Designing a minibinder for a Leuconostoc HTH LytTR-type domain-containing protein

Target sequence: MKIVFQISTEVPDEQPMVIVRAKENSLETQRLMAYIRQYQSETANLVTVKAEDEIIVLKVETIILLDVVDDELLIYTTERLVCTKERLVHFCQRLKNQHFVQISKHAVININHLQSLSESFAGNMTAHLTQDNQSVVSRRYVKDLIARLSV

Starting binder sequence: SLARRLRRLLELQYAAYRRAIRQTREAIRDFAEVVRIFIRNRERMTEREFRRQYRLFLQALRDIVRQYIKSVREFIRNVEQAIRDHQ

Computed backbone of the complex, before any changes:
Amino acid sequence: MKIVFQISTEVPDEQPMVIVRAKENSLETQRLMAYIRQYQSETANLVTVKAEDEIIVLKVETIILLDVVDDELLIYTTERLVCTKERLVHFCQRLKNQHFVQISKHAVININHLQSLSESFAGNMTAHLTQDNQSVVSRRYVKDLIARLSV
Amino acid sequence: SLARRLRRLLELQYAAYRRAIRQTREAIRDFAEVVRIFIRNRERMTEREFRRQYRLFLQALRDIVRQYIKSVREFIRNVEQAIRDHQ
């Protein structure tokens, strides 16, 4: 694969253009485009969270998992634990990030932090995440999670 | 205030602890269901199948208990850290 950098006056400042030229839209080309789109979505991603007495700015890449406990949304990150009253569905809609996958009625994980899946009882699985975090994958969500990991 | 900030930090750690305990309760419930099925099916199992499954259940129970203890230790450590950081 040949990679070329070129200075051009045709692009706006701070907005580089990426062009993938290939004889056909092969599976490898499609994977490359998906990787580039993932980079674009991740490099601009800050999200704000309103806690009780402050507005906290989080880097989306540091978010490990989201879980609802007693009507509060717990946000586990590599740097700190955050709690907010925002509903899980609303927060995920603001994130708009394909790496956040629902694993139960009340929990969402960032698959970029997923280290392993192990079998549990009754068709459930355990998601092992960074910093020794764990979350239960309910059996109804197992197939969807595995499908997302095949991207 | 400092007192209000410490209170919020402790409440946050307690919420994380409640999450971990919920996971333990769900694991115990699921374990109990699988044990009931295993007992119901005892007559259909060879002795080798029974011993293998029994060992897996003992290991699973130990793993549930280990995870519970880890959750308690994590809660204590996080509370201690919050208190130290609040000073």

All structures and binding changes described here are computed, and none has been checked by measurement.

1. Problem: In the starting binder, the first parent, R4 forms a salt bridge with target E52, and V34 rests on target F121. Do R4K and V34M make it stick better? Solution: No, predicted binding stays roughly where it was, and the parent is kept. K4 pairs with target D53 instead, and M34 still meets target F121, so each probably fills the old role.

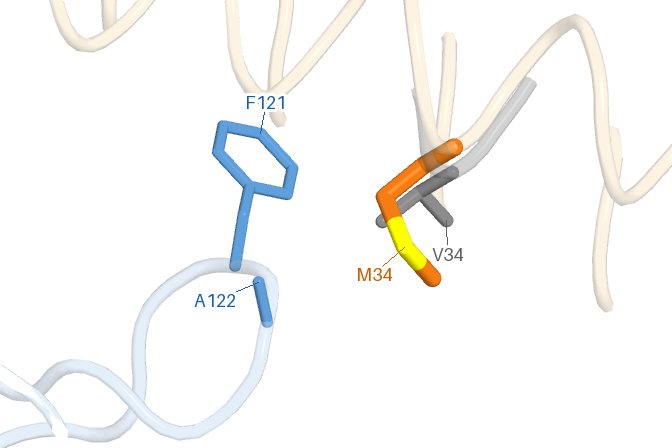
V34M beside target F121 and A122, with the old side chain gray, the new one orange and target residues blue. Only one of the repeated predictions is pictured each time, with dashes for its possible hydrogen bonds; the text follows the consensus of the predictions, so the two can differ.

2. Problem: Binder E11 lies near the like charge of target E52, and A15 touches target L74. Do E11K and A15L improve or worsen binding? Solution: They are predicted to improve it, and this mutant becomes the parent. K11 forms a salt bridge with target E72, while L15 reaches target D70, E72, L74 and C83. Better charge matching and fuller packing may both contribute.

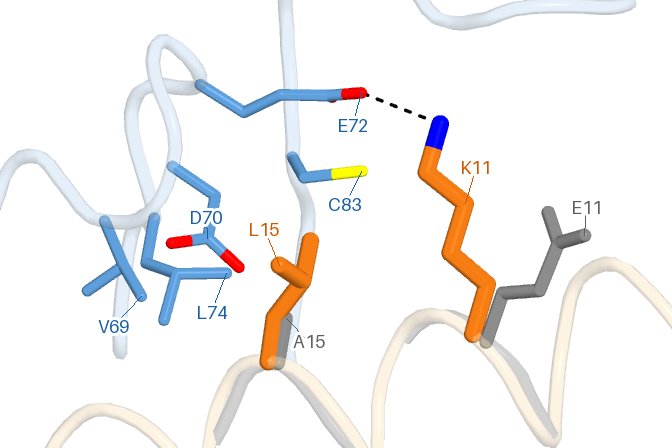
A15L and E11K with target V69, D70, E72, L74 and C83.

3. Problem: Binder I28 in helix 1 and R44 in the loop make no lasting target contact. Are I28V and R44I a help, a hindrance or neither? Solution: Neither, by prediction, so the parent stays. The new side chains do not engage the target either, which probably explains the tie.

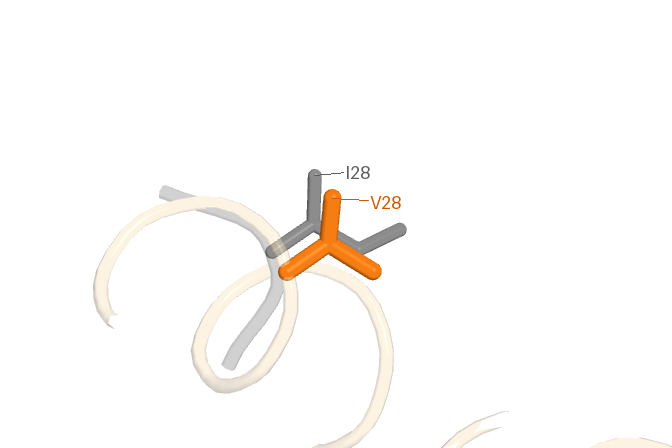
I28V, with no target residue near enough to draw.

4. Problem: Binder L12 touches target L81, V82 and C83. Binder R19 lies against target L65, V69, L74 and Y76, pairs with D67, and hydrogen-bonds to S135 and the Q134 backbone. Binder D30 meets target F121 and A122 and hydrogen-bonds to N124. Which way do L12S, R19I and D30N shift affinity? Solution: Sharply downward in the prediction, and the parent stays. S12 keeps only target L81, and N30 only target A122. I19 retains much of the packing but no salt bridge or hydrogen bonds. These losses seem to outweigh some new packing nearby, though no single mutation can be blamed.

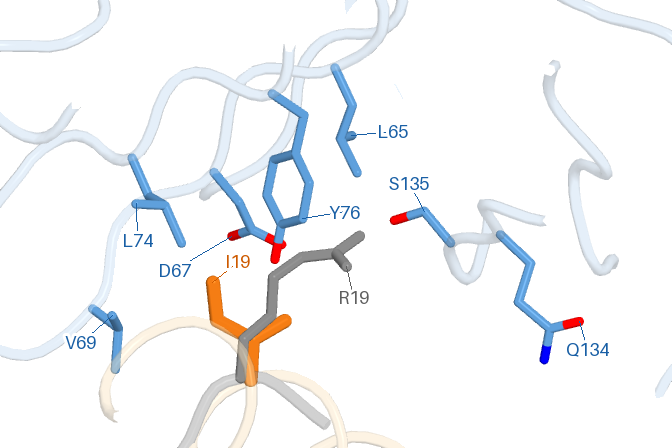
R19I with target L65, D67, V69, L74, Y76, Q134 and S135.

5. Problem: Binder R44 has no regular target partner, while K70 in helix 2 pairs with target D132. Are R44A and K70R bad news for binding? Solution: No, the predicted news is neutral, and neither is kept. A44 and R70 make no lasting contact, suggesting that this salt bridge adds little.

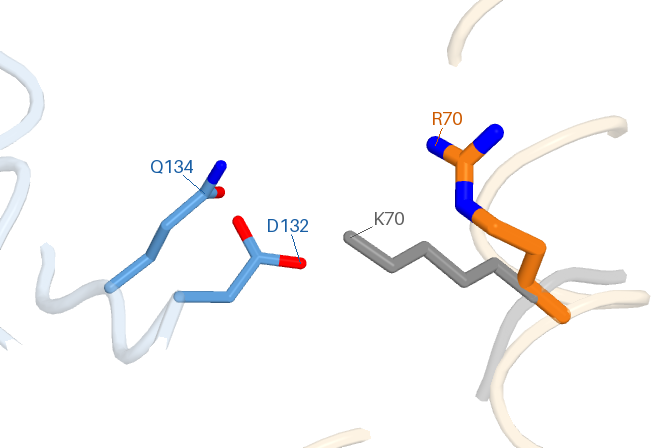
K70R with target D132 and Q134.

6. Problem: Binder L12 covers target L81 to C83, and R19 holds its network around target D67. Do L12V and R19G make the binder stick better? Solution: No, modelled binding worsens, and the parent stays. V12 still touches target L81 and C83, but G19 merely grazes target V69. Losing the arginine is the likelier cause, and glycine may also loosen the helix.

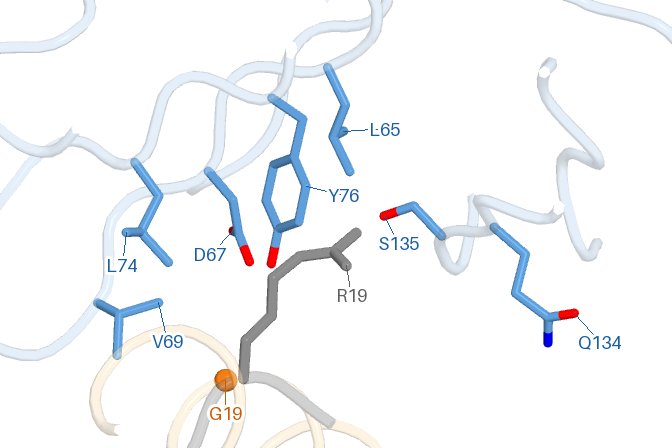
R19G with target L65, D67, V69, L74, Y76, Q134 and S135.

7. Problem: Binder R8 pairs with target D53 and K70 with target D132, while N78 has no regular partner. Do R8Q, K70R and N78R improve or worsen binding? Solution: Neither; the prediction looks neutral, and the parent stands. Neither new arginine engages the target. Q8 hydrogen-bonds to target D53, perhaps an adequate substitute for the salt bridge.

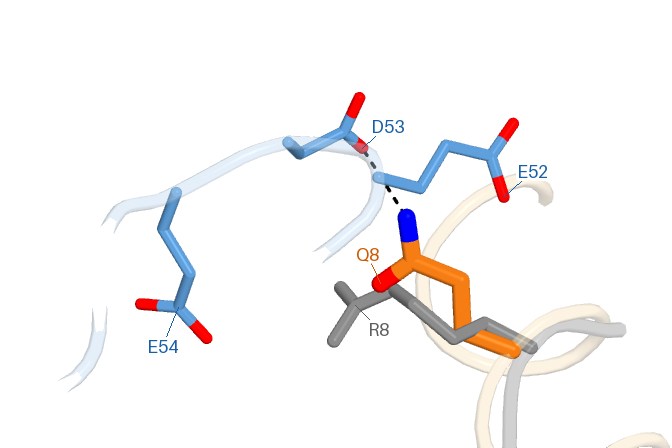
R8Q with target E52, D53 and E54.

8. Problem: Binder L12 sits on target L81 to C83, and Y14 brushes target D70. What is the verdict on L12E and Y14F: help, hindrance or neither? Solution: Neither, as computed, so the parent stays. F14 makes no lasting contact, and E12 touches the same three target residues as leucine. Glutamate's methylene groups may supply enough packing despite its charge.

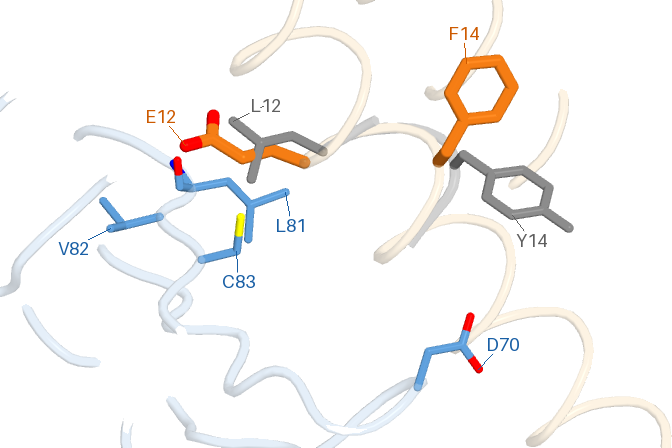
L12E and Y14F with target D70, L81, V82 and C83.

9. Problem: Binder E33 only grazes target R139, and K70 pairs with target D132. Which way do E33W and K70R move affinity? Solution: Neither way; expected affinity is about unchanged, and the parent remains. R70 now hydrogen-bonds to the backbone of target D132. W33 finds no stable contact, so its large ring probably buries nothing useful.

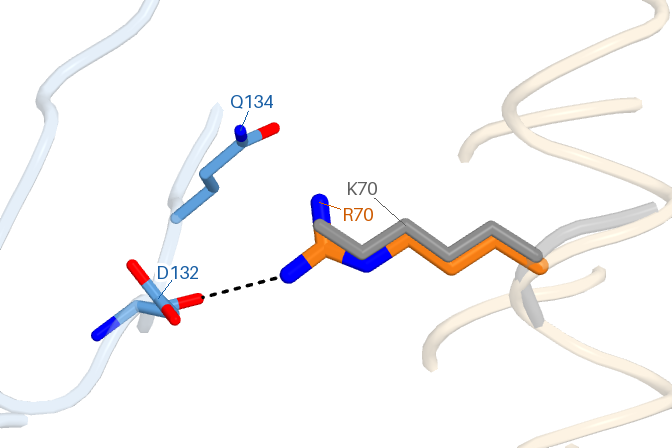
K70R beside target D132 and Q134.

10. Problem: Binder A16 lightly touches target L74, Y76 and L81, and A60 in helix 2 rests on target F121. Are A16L and A60E bad news? Solution: No, they are predicted to be neutral, and the parent stays. L16 presses against target Y76 and L81, and E60 keeps target F121. Binder L12, L15 and R19 each lose some packing, so gains and losses may cancel.

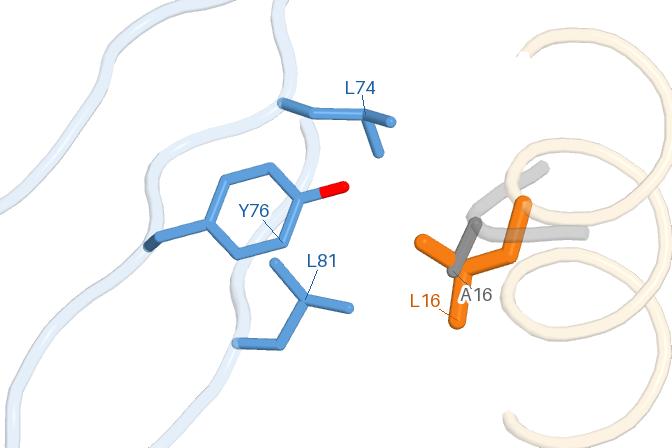
A16L with target L74, Y76 and L81.

11. Problem: Binder R8 and K70 form salt bridges with target D53 and D132, respectively. Do R8Q and K70R alone tighten binding? Solution: No, predicted binding hardly moves, and the parent is kept. Q8 again hydrogen-bonds to target D53, and R70 lacks a lasting partner. Both salt bridges appear dispensable, as in mutant 7.

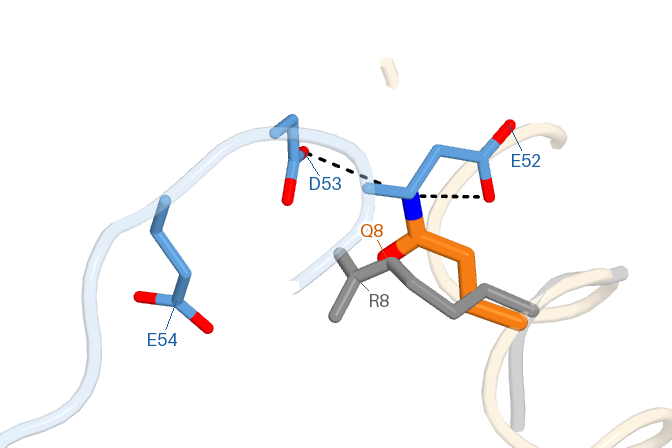
R8Q beside target E52, D53 and E54.

12. Problem: Binder K11 pairs with target E72, E26 brushes target H106, and D30 contacts target F121, A122 and N124. Do K11E, E26S and D30T improve or worsen binding? Solution: They worsen it in the model, so the parent stays. E11 and S26 make no lasting contact, T30 keeps only target F121, and binder L15 loses target C83. Returning a negative charge to an acidic patch is a plausible cause, though it is not tested alone.

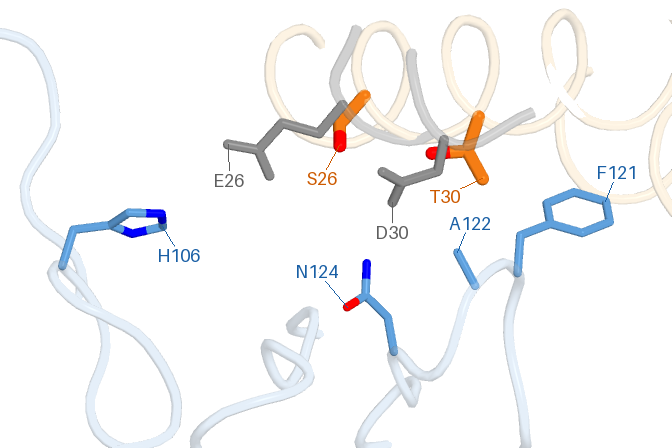
D30T and E26S with target H106, F121, A122 and N124.

13. Problem: Binder R8 and R18 pair with target D53 and D70, respectively, and A16 grazes target L74, Y76 and L81. Are R8Y, A16Y and R18Y a help, a hindrance or neither? Solution: A predicted hindrance, and none is kept. Y8 lies on target A51, E52 and C83, hydrogen-bonding to the C83 backbone. Binder Y16 meets target Y76, and Y18 meets target V69 and D70. The aromatic packing apparently fails to repay the loss of two positive charges facing an acidic surface.

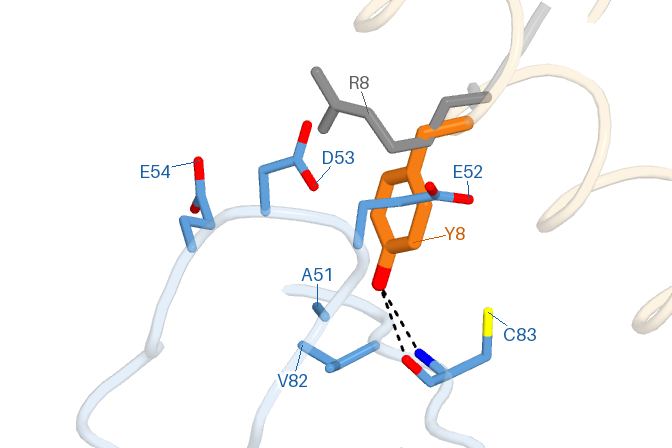
R8Y with target A51, E52, D53, E54, V82 and C83.

14. Problem: Binder R22 pairs with target D67 and hydrogen-bonds to target H106 and the V68 backbone. Binder A60 touches target F121. In which direction do R22P and A60E shift affinity? Solution: Upward, by prediction, and this mutant becomes the parent. P22 loses the arginine's contacts, while E60 stays on target F121. Elsewhere, binder K11 and R18 gain packing as L15 and R19 lose some. The contacts do not explain the gain, especially as proline usually strains a helix and A60E was part of a tie in mutant 10.

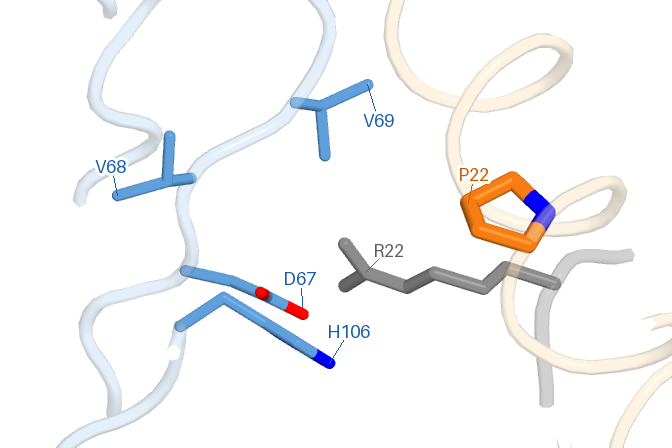
R22P with target D67, V68, V69 and H106.

15. Problem: Binder P22, I28 and F38, all in helix 1, have no lasting target contacts. Are P22R, I28V and F38Y bad news for binding? Solution: No, good news: predicted binding rises, giving a new parent. R22 regains its salt bridge to target D67, its hydrogen bond to the target V68 backbone and its packing against target H106. V28 and Y38 remain unengaged, so replacing proline with arginine is the likeliest reason, although it is not isolated.

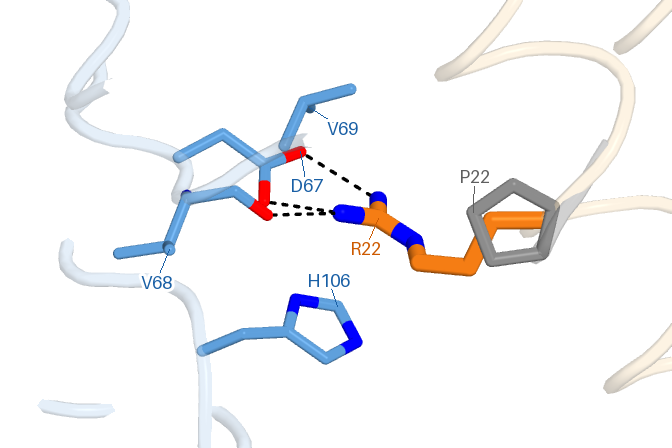
P22R with target D67, V68, V69 and H106.

16. Problem: Binder D30 and F31 both touch target F121, and D30 hydrogen-bonds to target N124. Do D30T and F31Y make the binder stick better? Solution: No, computed binding stays about level, and the parent stands. Both new residues keep target F121. The hydrogen bond disappears, perhaps offset by new contacts from binder Q67 to target N133 and Q134.

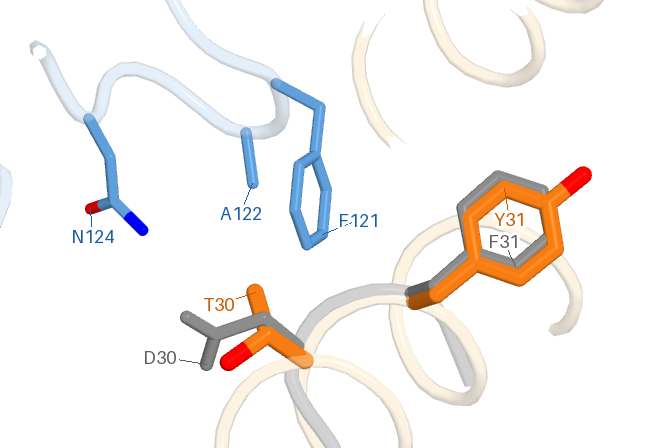
D30T and F31Y with target F121, A122 and N124.

17. Problem: Binder R22 engages target D67, V68 and H106, and binder E26 hydrogen-bonds to that same histidine. Do R22E and E26R improve or worsen binding? Solution: Neither; they look neutral in the model, and the parent stays. E22 has no lasting partner, but R26 both leans on and hydrogen-bonds to target H106. An arginine one helical turn along may compensate for the one removed.

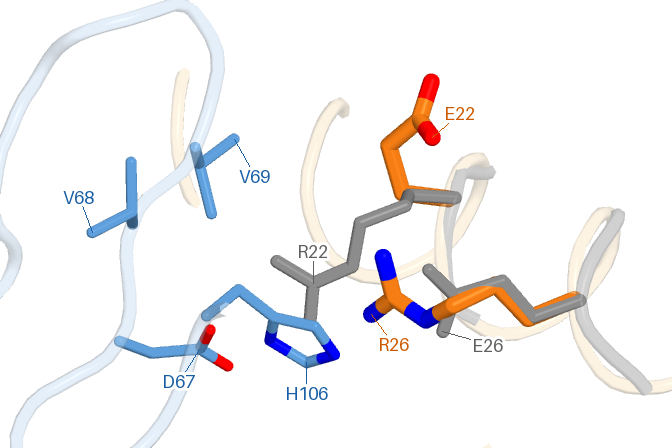
R22E and E26R with target D67, V68, V69 and H106.

18. Problem: Binder R8 pairs with target D53, while E60 touches target F121 and hydrogen-bonds to target S120. Do R8Y and E60I help, hinder or do neither? Solution: They are a large predicted hindrance, and the parent is kept. Y8 makes the same contacts as in mutant 13. I60 keeps target F121 but loses the hydrogen bond, and binder R52 and E26 lose their links to target E119 and H106, respectively. Losing polar contacts on both helices may explain the drop, and either mutation could contribute.

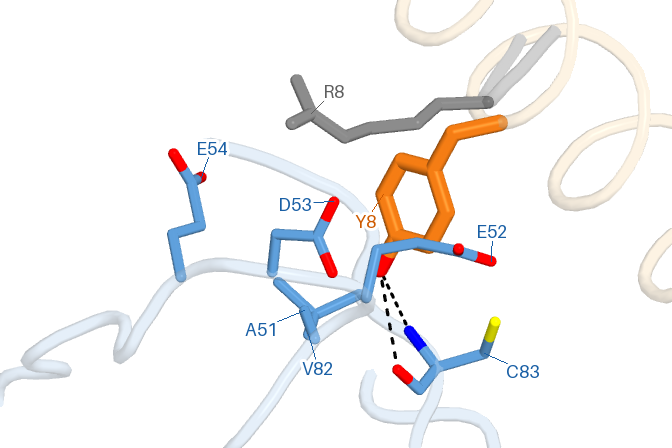
R8Y beside target A51, E52, D53, E54, V82 and C83.

The best design overall is mutant 15, which carries E11K, A15L, I28V, F38Y and A60E and is predicted to bind far better than the start.

Final binder sequence: SLARRLRRLLKLQYLAYRRAIRQTREAVRDFAEVVRIYIRNRERMTEREFRRQYRLFLQELRDIVRQYIKSVREFIRNVEQAIRDHQ

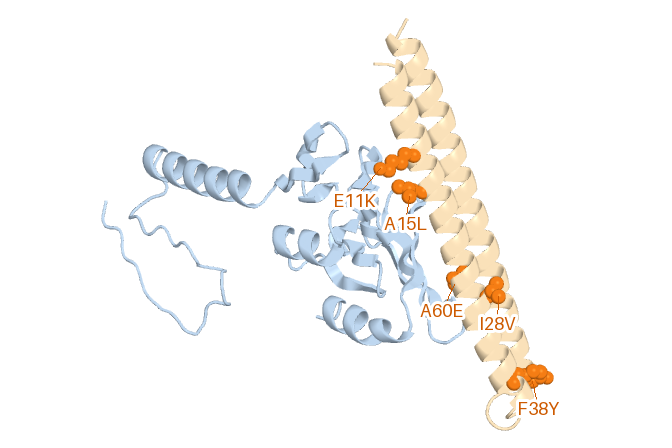
The final complex, with the target pale blue, the binder pale orange and side chains that differ from the start as orange spheres.

The predictions favor a binder whose first helix presents positive side chains to the target's acids: K11 to target E52 and E72, R18 to target D70, and R19 and R22 to target D67. Arginine looks especially valuable at binder position 19, where it combines packing with polar bonds, whereas the one at 22 can be exchanged for one at 26. Leucine at binder position 15 suits the patch around target L74 and C83, and position 12 accepts leucine or glutamate against target L81 to C83.

Around target F121, the favored design places hydrophobic binder residues F31, L56 and F57, together with E60, which also hydrogen-bonds to target S120. Binder positions 4, 34, 44 and 70 tolerate the substitutions tried, and position 8 accepts arginine or glutamine. Judging from combined mutations, the predictions argue against glycine or isoleucine at binder position 19, an acid at 11, tyrosine at 8 or 18, and isoleucine at 60.